# Designing a nanobody against an Xcc1710-like protein

The target is an Xcc1710-like domain-containing protein from Chromatiales, possibly just one domain of it. The binding site spans several strands, their neighboring loops and part of a helix.

Target sequence: MKISLDSDVNTVLIKACDDGQITVNGRVFTHSLMISPQGVRDNWEPTAVAELRVDDLAPALELNPQILLLGTGKTHCFPPAELMGAVLKQNVGLEVMTTDAACRTYNVLVSEGRSVVAALIIE

Starting nanobody (VHH): DVQLVESGGGLVQPGGSLRLSCAASGRTISDYAMGWFRQAPGKAREFVVAISWDGRTKDAVSLEGRFTISRDNAKNTVYLQINSLRPEDTAVYYCASSRFFNPYGPPLDGAGDYWGQGTLVTVSS

Predicted structure:
């Protein structure tokens, strides 16, 4: 869904996701980041899903979202089973998809008023 | 968790300056965005200024640059320098922290964030 920029100026939204870049409102990010309606966390260091640990997701989980979107990069990749189990134990809906798909899904969920955080890996 | 305690408030003259402090404990603030808000009597809380973990700052345009934030990670403390004080600056000033930084709207807007209890600044008329 395309969202009117004027009505959501304070809301963090993803404007573009391509070529190893994610554009959030007016800034371009070329490294992995977390995005929520409250802001961005652009000091997020993981570059591969296989190396993720639960502690890497702590900032997102601390927001207690209904949905955590995990963008795995250019191709879909399952995170470690331990990580999936730990997130599920916190009653957070984990959705794993490519980073491009996560960007589109994030905007839709935000526009619907859903409680969502996106953790987006850029390789 | 981060616990935040503001200090430095008090009675000041118009045109004067004041420096508020926000001491943090529980966790180091080096991985947090920090900010200041204020609430005048009978008004909604409003954003004043914020600083990210890497030093980027954002301030409320309506405050005309009179408010400057700084951070000292070694002392686990943030500061608010208020210059050219006016009677309308009378408010309770709150320190806040967040793992996220909103570069497009008021940062640290409350959900999931930690807040201090506030310090009162009164500017005589």
């Amino acid at each position: 869904m395309k969202i009117s920029l004027d009505s959501d100026v304070n809301t963090v939204l993803i404007k573009a996701c391509d070529d190893g870049q994610i554009t959030v409102n007016g800034r371009v990010f070329t490294h992995s980041l977390m995005i929520s309606p409250q802001g961005v966390r652009d000091n997020w260091e993981p570059t591969a899903v296989a190396e993720l640990r639960v502690d890497d997701l702590a900032p997102a989980l601390e927001l207690n979202p209904q949905i955590l979107l995990l963008g795995t990069g250019k191709t879909h990749c399952f995170p470690p089973a331990e990580l999936m189990g730990a997130v599920l134990k916190q009653n957070v809906g984990l959705e794993v998809m490519t980073t491009d798909a996560a960007c589109r899904t994030y905007n839709v969920l935000v526009s619907e008023g859903r409680s969502v955080v996106a953790a987006l890996i850029i390789e | 968790d981060v616990q935040l305690v503001e200090s430095g408030g008090g009675l000041v003259q118009p045109g004067g300056s004041l420096r508020l402090s926000c001491a943090a404990s529980g966790r180091t603030i080096s991985d947090y965005a920090m900010g200041w808000f204020r609430q005048a009597p009978g008004k909604a809380r409003e954003f004043v200024v914020a600083i990210s973990w890497d030093g980027r700052t954002k301030d409320a345009v309506s405050l005309e640059g009179r408010f400057t934030i700084s951070r000292d990670n070694a002392k686990n403390t943030v500061y608010l320098q208020i210059n050219s004080l006016r009677p309308e600056d009378t408010a309770v000033y709150y320190c806040a922290s967040s793992r996220f930084f909103n570069p497009y709207g008021p940062p640290l807007d409350g959900a999931g964030d930690y807040w201090g209890q506030g310090t009162l600044v009164t500017v005589s008329s």

The structures are models, so every effect on binding is computed rather than measured. Residues are numbered sequentially along each chain, not by an antibody scheme. Each mutant is made from, and compared with, the best design so far, called the incumbent.

## The binding loops and the target's strands

What does P to L at position 106, in the binder's CDR3 loop, do?

Prediction: The mutant comes out far behind. P106 rests against target N10, while the leucine version has no reliable placement on the target. Proline's rigid ring may help shape the loop.

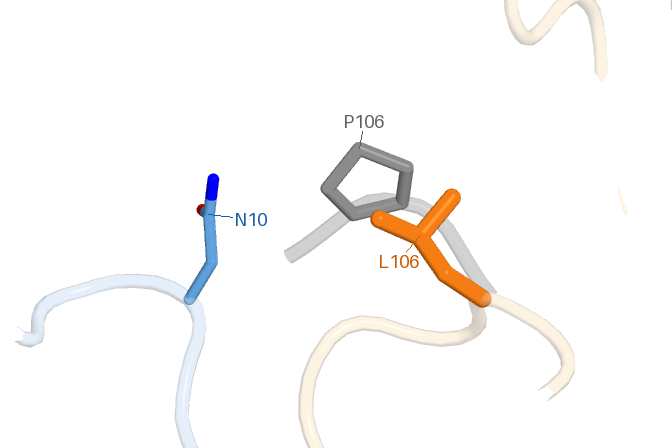
P to L at position 106, overlaid on the incumbent's pose, with the old side chain gray, the new one orange and target N10 blue. Here and below, any dashes link polar atoms that lie close in one sampled model; the description keeps to bonds found in a majority of the models.

How does D to E at position 31, in CDR1, fare?

Prediction: Binding is reduced. D31 forms a salt bridge and a backbone hydrogen bond with target R41, plus a hydrogen bond to target N43. E31 only grazes R41, suggesting that the same charge on a longer side chain fits this arrangement less well.

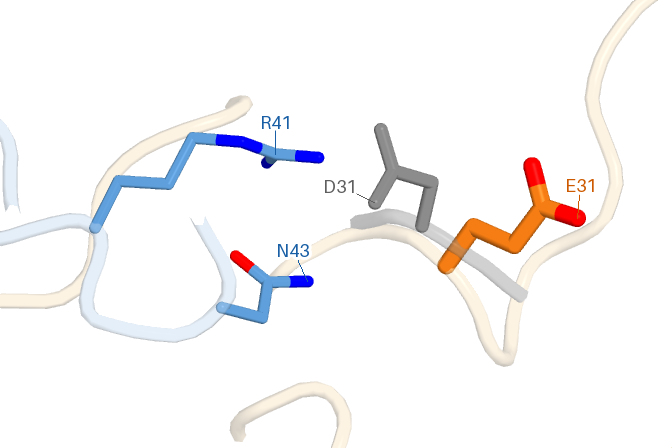
D to E at position 31, with target R41 and N43.

What follows from Y to R at position 104, in CDR3?

Prediction: Affinity decreases sharply. Y104 lies against target V24 and N25 and hydrogen-bonds to the backbone of target V24 and R27. The mutant finds no dependable pose, perhaps because a long, charged chain suits this patch poorly.

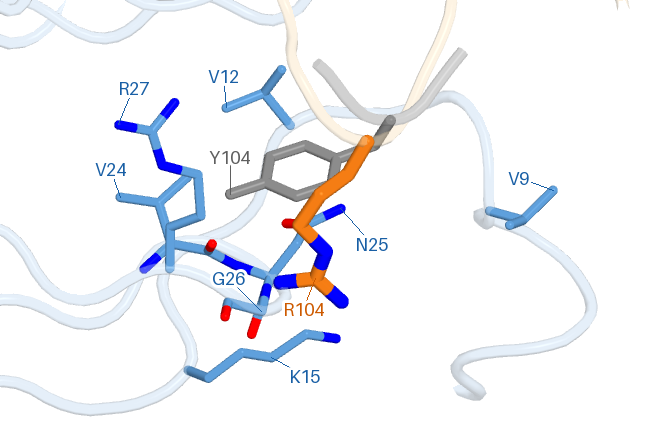
Y to R at position 104, overlaid on the incumbent's pose near target V24, N25 and R27.

What about R to L at position 99, also in CDR3?

Prediction: This is a much poorer binder. R99 touches target P59, forms a salt bridge with target E62 and hydrogen-bonds through its backbone to target R41, despite their like charges. Leucine removes the repulsion but also the salt bridge, and no trustworthy complex emerges to show what matters.

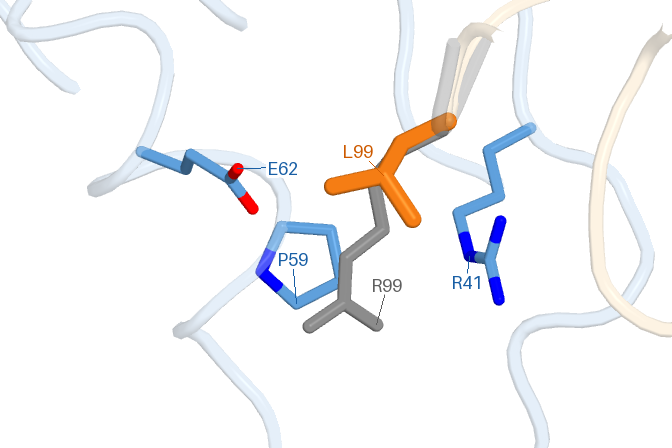
R to L at position 99, with target R41, P59 and E62.

How does CDR2 respond to W to M at position 53?

Prediction: The edit is very harmful. W53 lies against target R41 and N43, and with methionine the binder's placement becomes uncertain. A thin, flexible chain probably cannot replace the broad aromatic face.

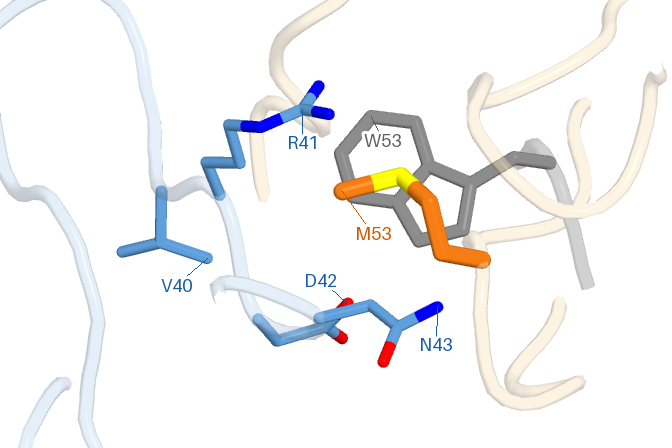
W to M at position 53, with target V40 through N43.

What happens with R to S at position 99 plus G to S at position 105?

Prediction: Binding is greatly reduced. Serine cannot reproduce R99's salt bridge to target E62, and it adds a side chain where G105 just brushes target N10. There is no settled pose, and either CDR3 edit could be responsible.

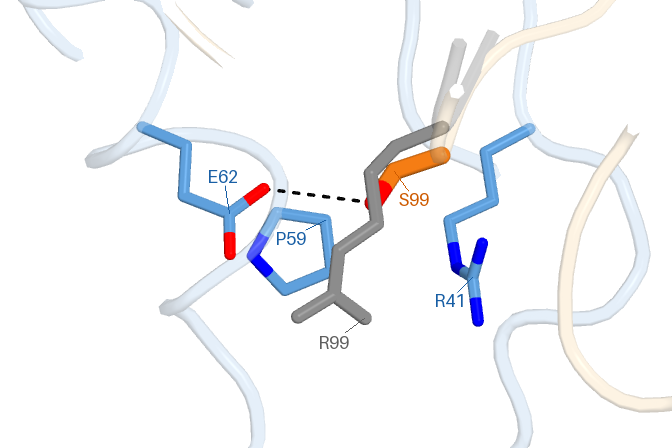
R to S at position 99, with target R41, P59 and E62.

And R to K at position 56 with P to R at position 103?

Prediction: The pair falls far behind. In CDR2, R56 forms a salt bridge with target D42 while sitting near the like-charged target R27. In CDR3, P103 has no lasting target contact. Lysine keeps the charge but changes its geometry, and losing proline may loosen CDR3, but the unresolved complex cannot separate these possibilities.

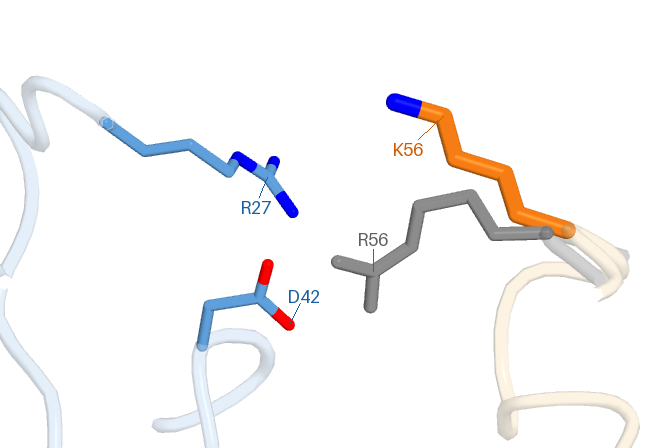
R to K at position 56, overlaid on the incumbent's pose near target R27 and D42.

## The middle of CDR3

What is the effect of F to L at position 100?

Prediction: Affinity decreases steeply. F100 nestles among target M34, S36, G39, V40, R41, P59 and L63, between strands and helix. Leucine yields no reliable pose. Although hydrophobic, it probably lacks the size and flat shape to fill this pocket.

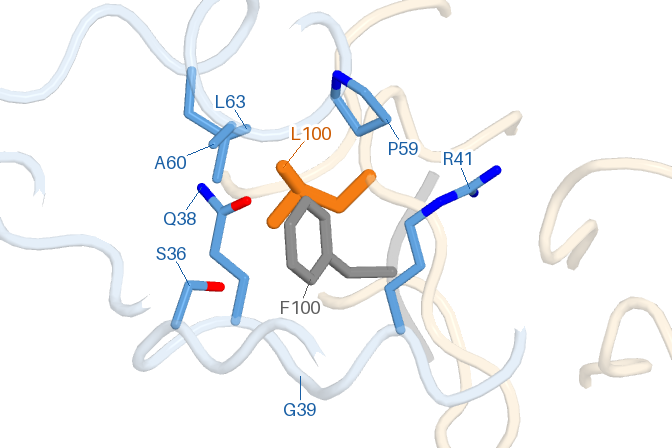
F to L at position 100, overlaid on the incumbent's pose near target S36, R41, P59 and L63.

How does Y to T at position 104 compare?

Prediction: The mutant comes out ahead and becomes the incumbent. T104 keeps contact with target N25 but gives up tyrosine's hydrogen bonds, while binder P103 now leans on target R27. Those bonds appear dispensable, and the smaller residue may let the loop settle differently.

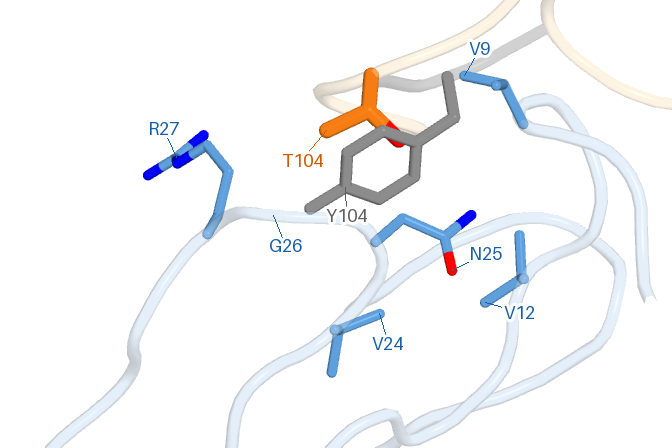
Y to T at position 104, with target V24, N25 and R27.

What does G to Y at position 105 do?

Prediction: It is strongly harmful. G105 only skims target N10, and the tyrosine mutant cannot be placed with confidence. The loop may need glycine's small size or backbone freedom.

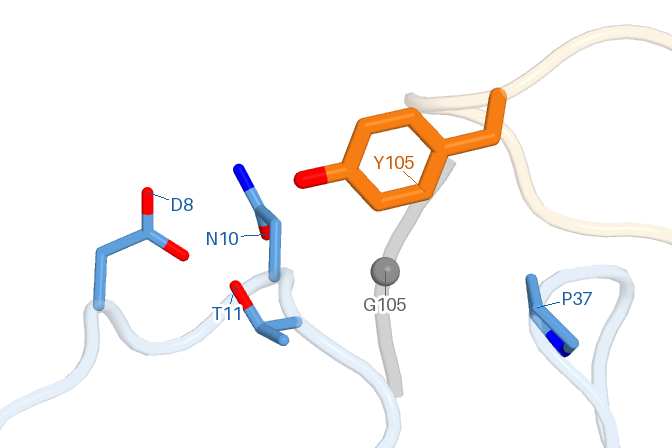
G to Y at position 105, overlaid on the incumbent's pose near target N10, T11 and P37.

What comes of T to F at position 104 together with D to Y at position 113?

Prediction: Binding is improved, and both edits carry forward. Where threonine meets only target N25, F104 reaches target V24, N25 and R27. Binder N102 gains contact with target G39. Meanwhile, binder P103 and P106 lose their contacts with target R27 and N10, respectively, and binder R27 loses a salt bridge to target E62.

Position 113 has no steady contact before or after. The ring's wider coverage is therefore a plausible explanation, but neither edit is tested alone.

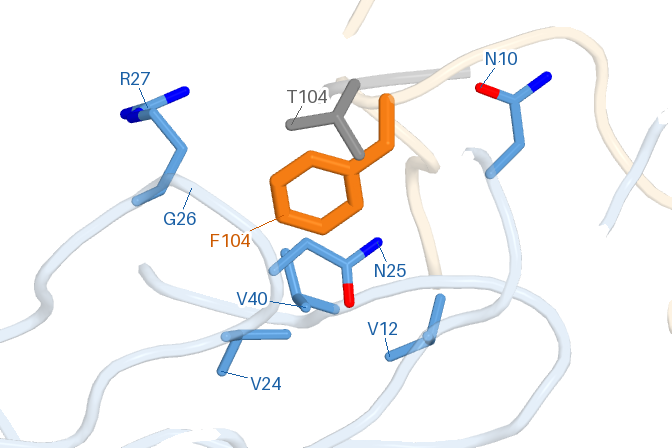
T to F at position 104, with target V12, V24, N25 and R27.

With F104 next door, how does G to Y at position 105 fare?

Prediction: It again makes a far poorer binder. Glycine's light touch on target N10 gives way to an uncertain pose, reinforcing the inference that this spot has little room for bulk.

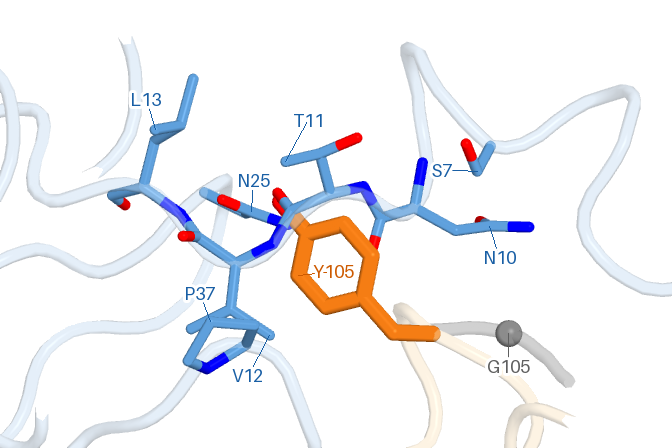
G to Y at position 105, overlaid on the incumbent's pose near target N10, V12, N25 and P37.

## The target's helix and surrounding loops

What happens with R to P at position 99?

Prediction: Affinity increases, making this mutant the incumbent. P99 keeps the backbone hydrogen bond to target R41 and sits against target P59, E62 and now L63. Its predecessor's salt bridge to E62 is gone, but binder R27 regains one. Binder F100 trades target P59 for A60, binder P103 leaves target V40, and binder D54 approaches the like-charged target D42.

Leucine also removes the positive charge beside target R41, yet fares badly in the starting design. Proline's backbone constraint may be the difference, though the intervening edits could also matter.

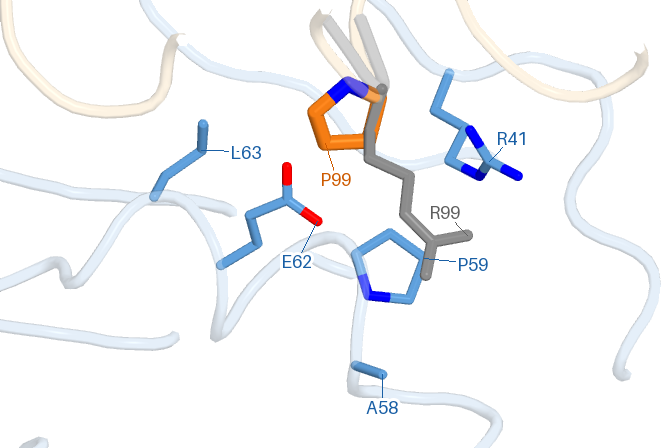
R to P at position 99, with target R41, P59, E62 and L63.

What about D to E at position 31 with L to Y at position 108?

Prediction: Binding is essentially unchanged, and the incumbent stays. D31 now has only its backbone hydrogen bond to target R41, which E31 keeps while adding a bond to target N43. In CDR3, Y108 touches target P37 as leucine does.

Binder P99 gains packing against target R41, binder G110 forms a backbone hydrogen bond to target Q38, and binder D54 is no longer close to target D42. The contacts do not explain why these apparent gains bring no benefit.

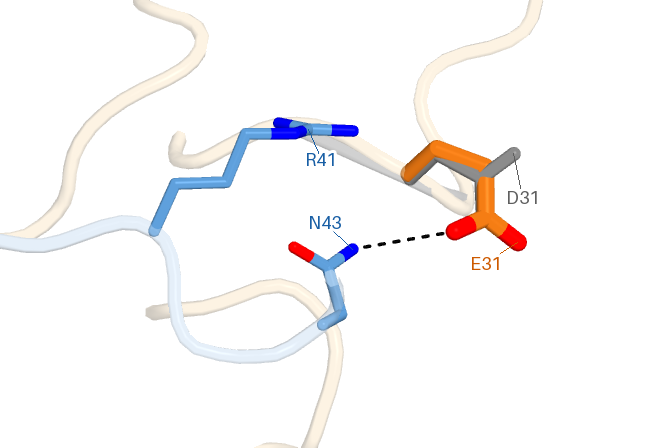
D to E at position 31, with target R41 and N43.

How do N to R at position 102 and F to E at position 104 fare together?

Prediction: The mutant comes out far behind. N102 sits against target G39, and F104 covers target V12, V24, N25 and R27. No convincing pose remains. Charges may be costly to bury at these CDR3 positions, though neither edit can be singled out.

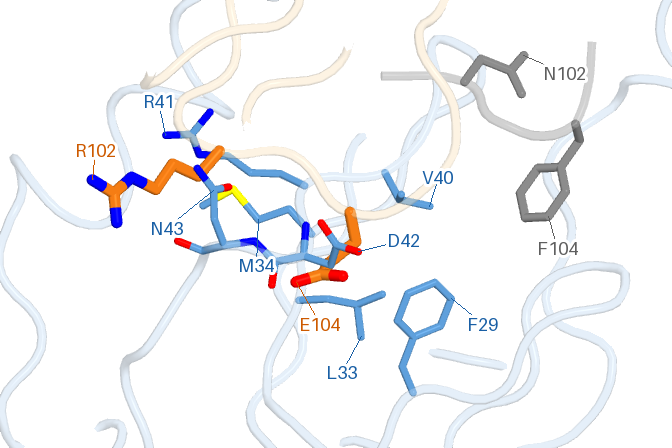
F to E at position 104 and N to R at position 102, overlaid on the incumbent's pose with target M34, V40, R41 and D42.

What results from Y to K at position 32 plus N to Y at position 102?

Prediction: Binding is heavily reduced. Y32, in CDR1, lightly brushes target E62, and N102 meets target G39. Although lysine could in principle pair with E62, the mutant has no dependable placement. Crowding at 102 or lost support within CDR1 could account for this.

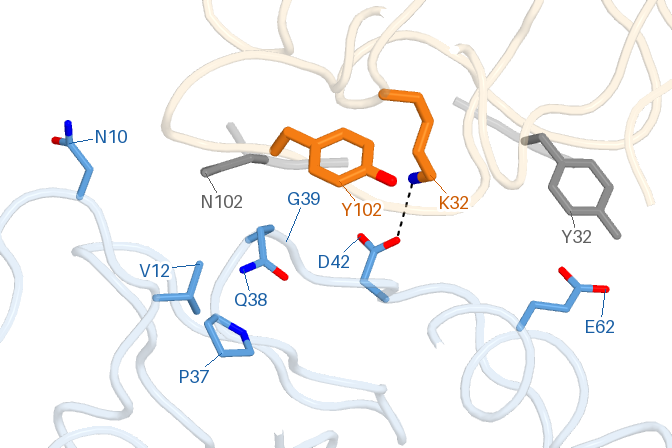
N to Y at position 102 and Y to K at position 32, with target N10, G39 and E62.

## The whole interface

The best design carries R to P at position 99, Y to F at position 104 and D to Y at position 113. It is a far better predicted binder than the start, with a confidently modeled interface.

Final sequence: DVQLVESGGGLVQPGGSLRLSCAASGRTISDYAMGWFRQAPGKAREFVVAISWDGRTKDAVSLEGRFTISRDNAKNTVYLQINSLRPEDTAVYYCASSPFFNPFGPPLDGAGYYWGQGTLVTVSS

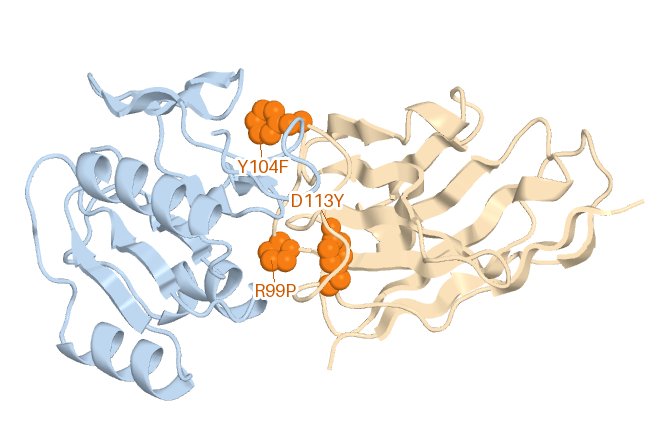
The final complex, with the target pale blue, the binder pale orange and side chains that differ from the start as orange spheres.

The predictions favor an interface carried by CDR3. Aromatic F100 fills the pocket between the target's strands and helix, F101 pairs backbone to backbone with target V40, and proline at 99 rests on the helix. Position 104 favors an uncharged side chain, with phenylalanine covering the patch around target V24. In the other loops, the favored design keeps the broad W53 ring against target R41 and N43, D31's backbone bond to target R41, and salt bridges from binder R56 to target D42 and binder R27 to target E62.

The predictions argue against trading the rings at binder positions 53 and 100 for smaller hydrophobic chains, or placing charge at 104, bulk at 105 or leucine at 99 or 106. Large residues at 102 also look unfavorable, though that evidence comes only from paired edits.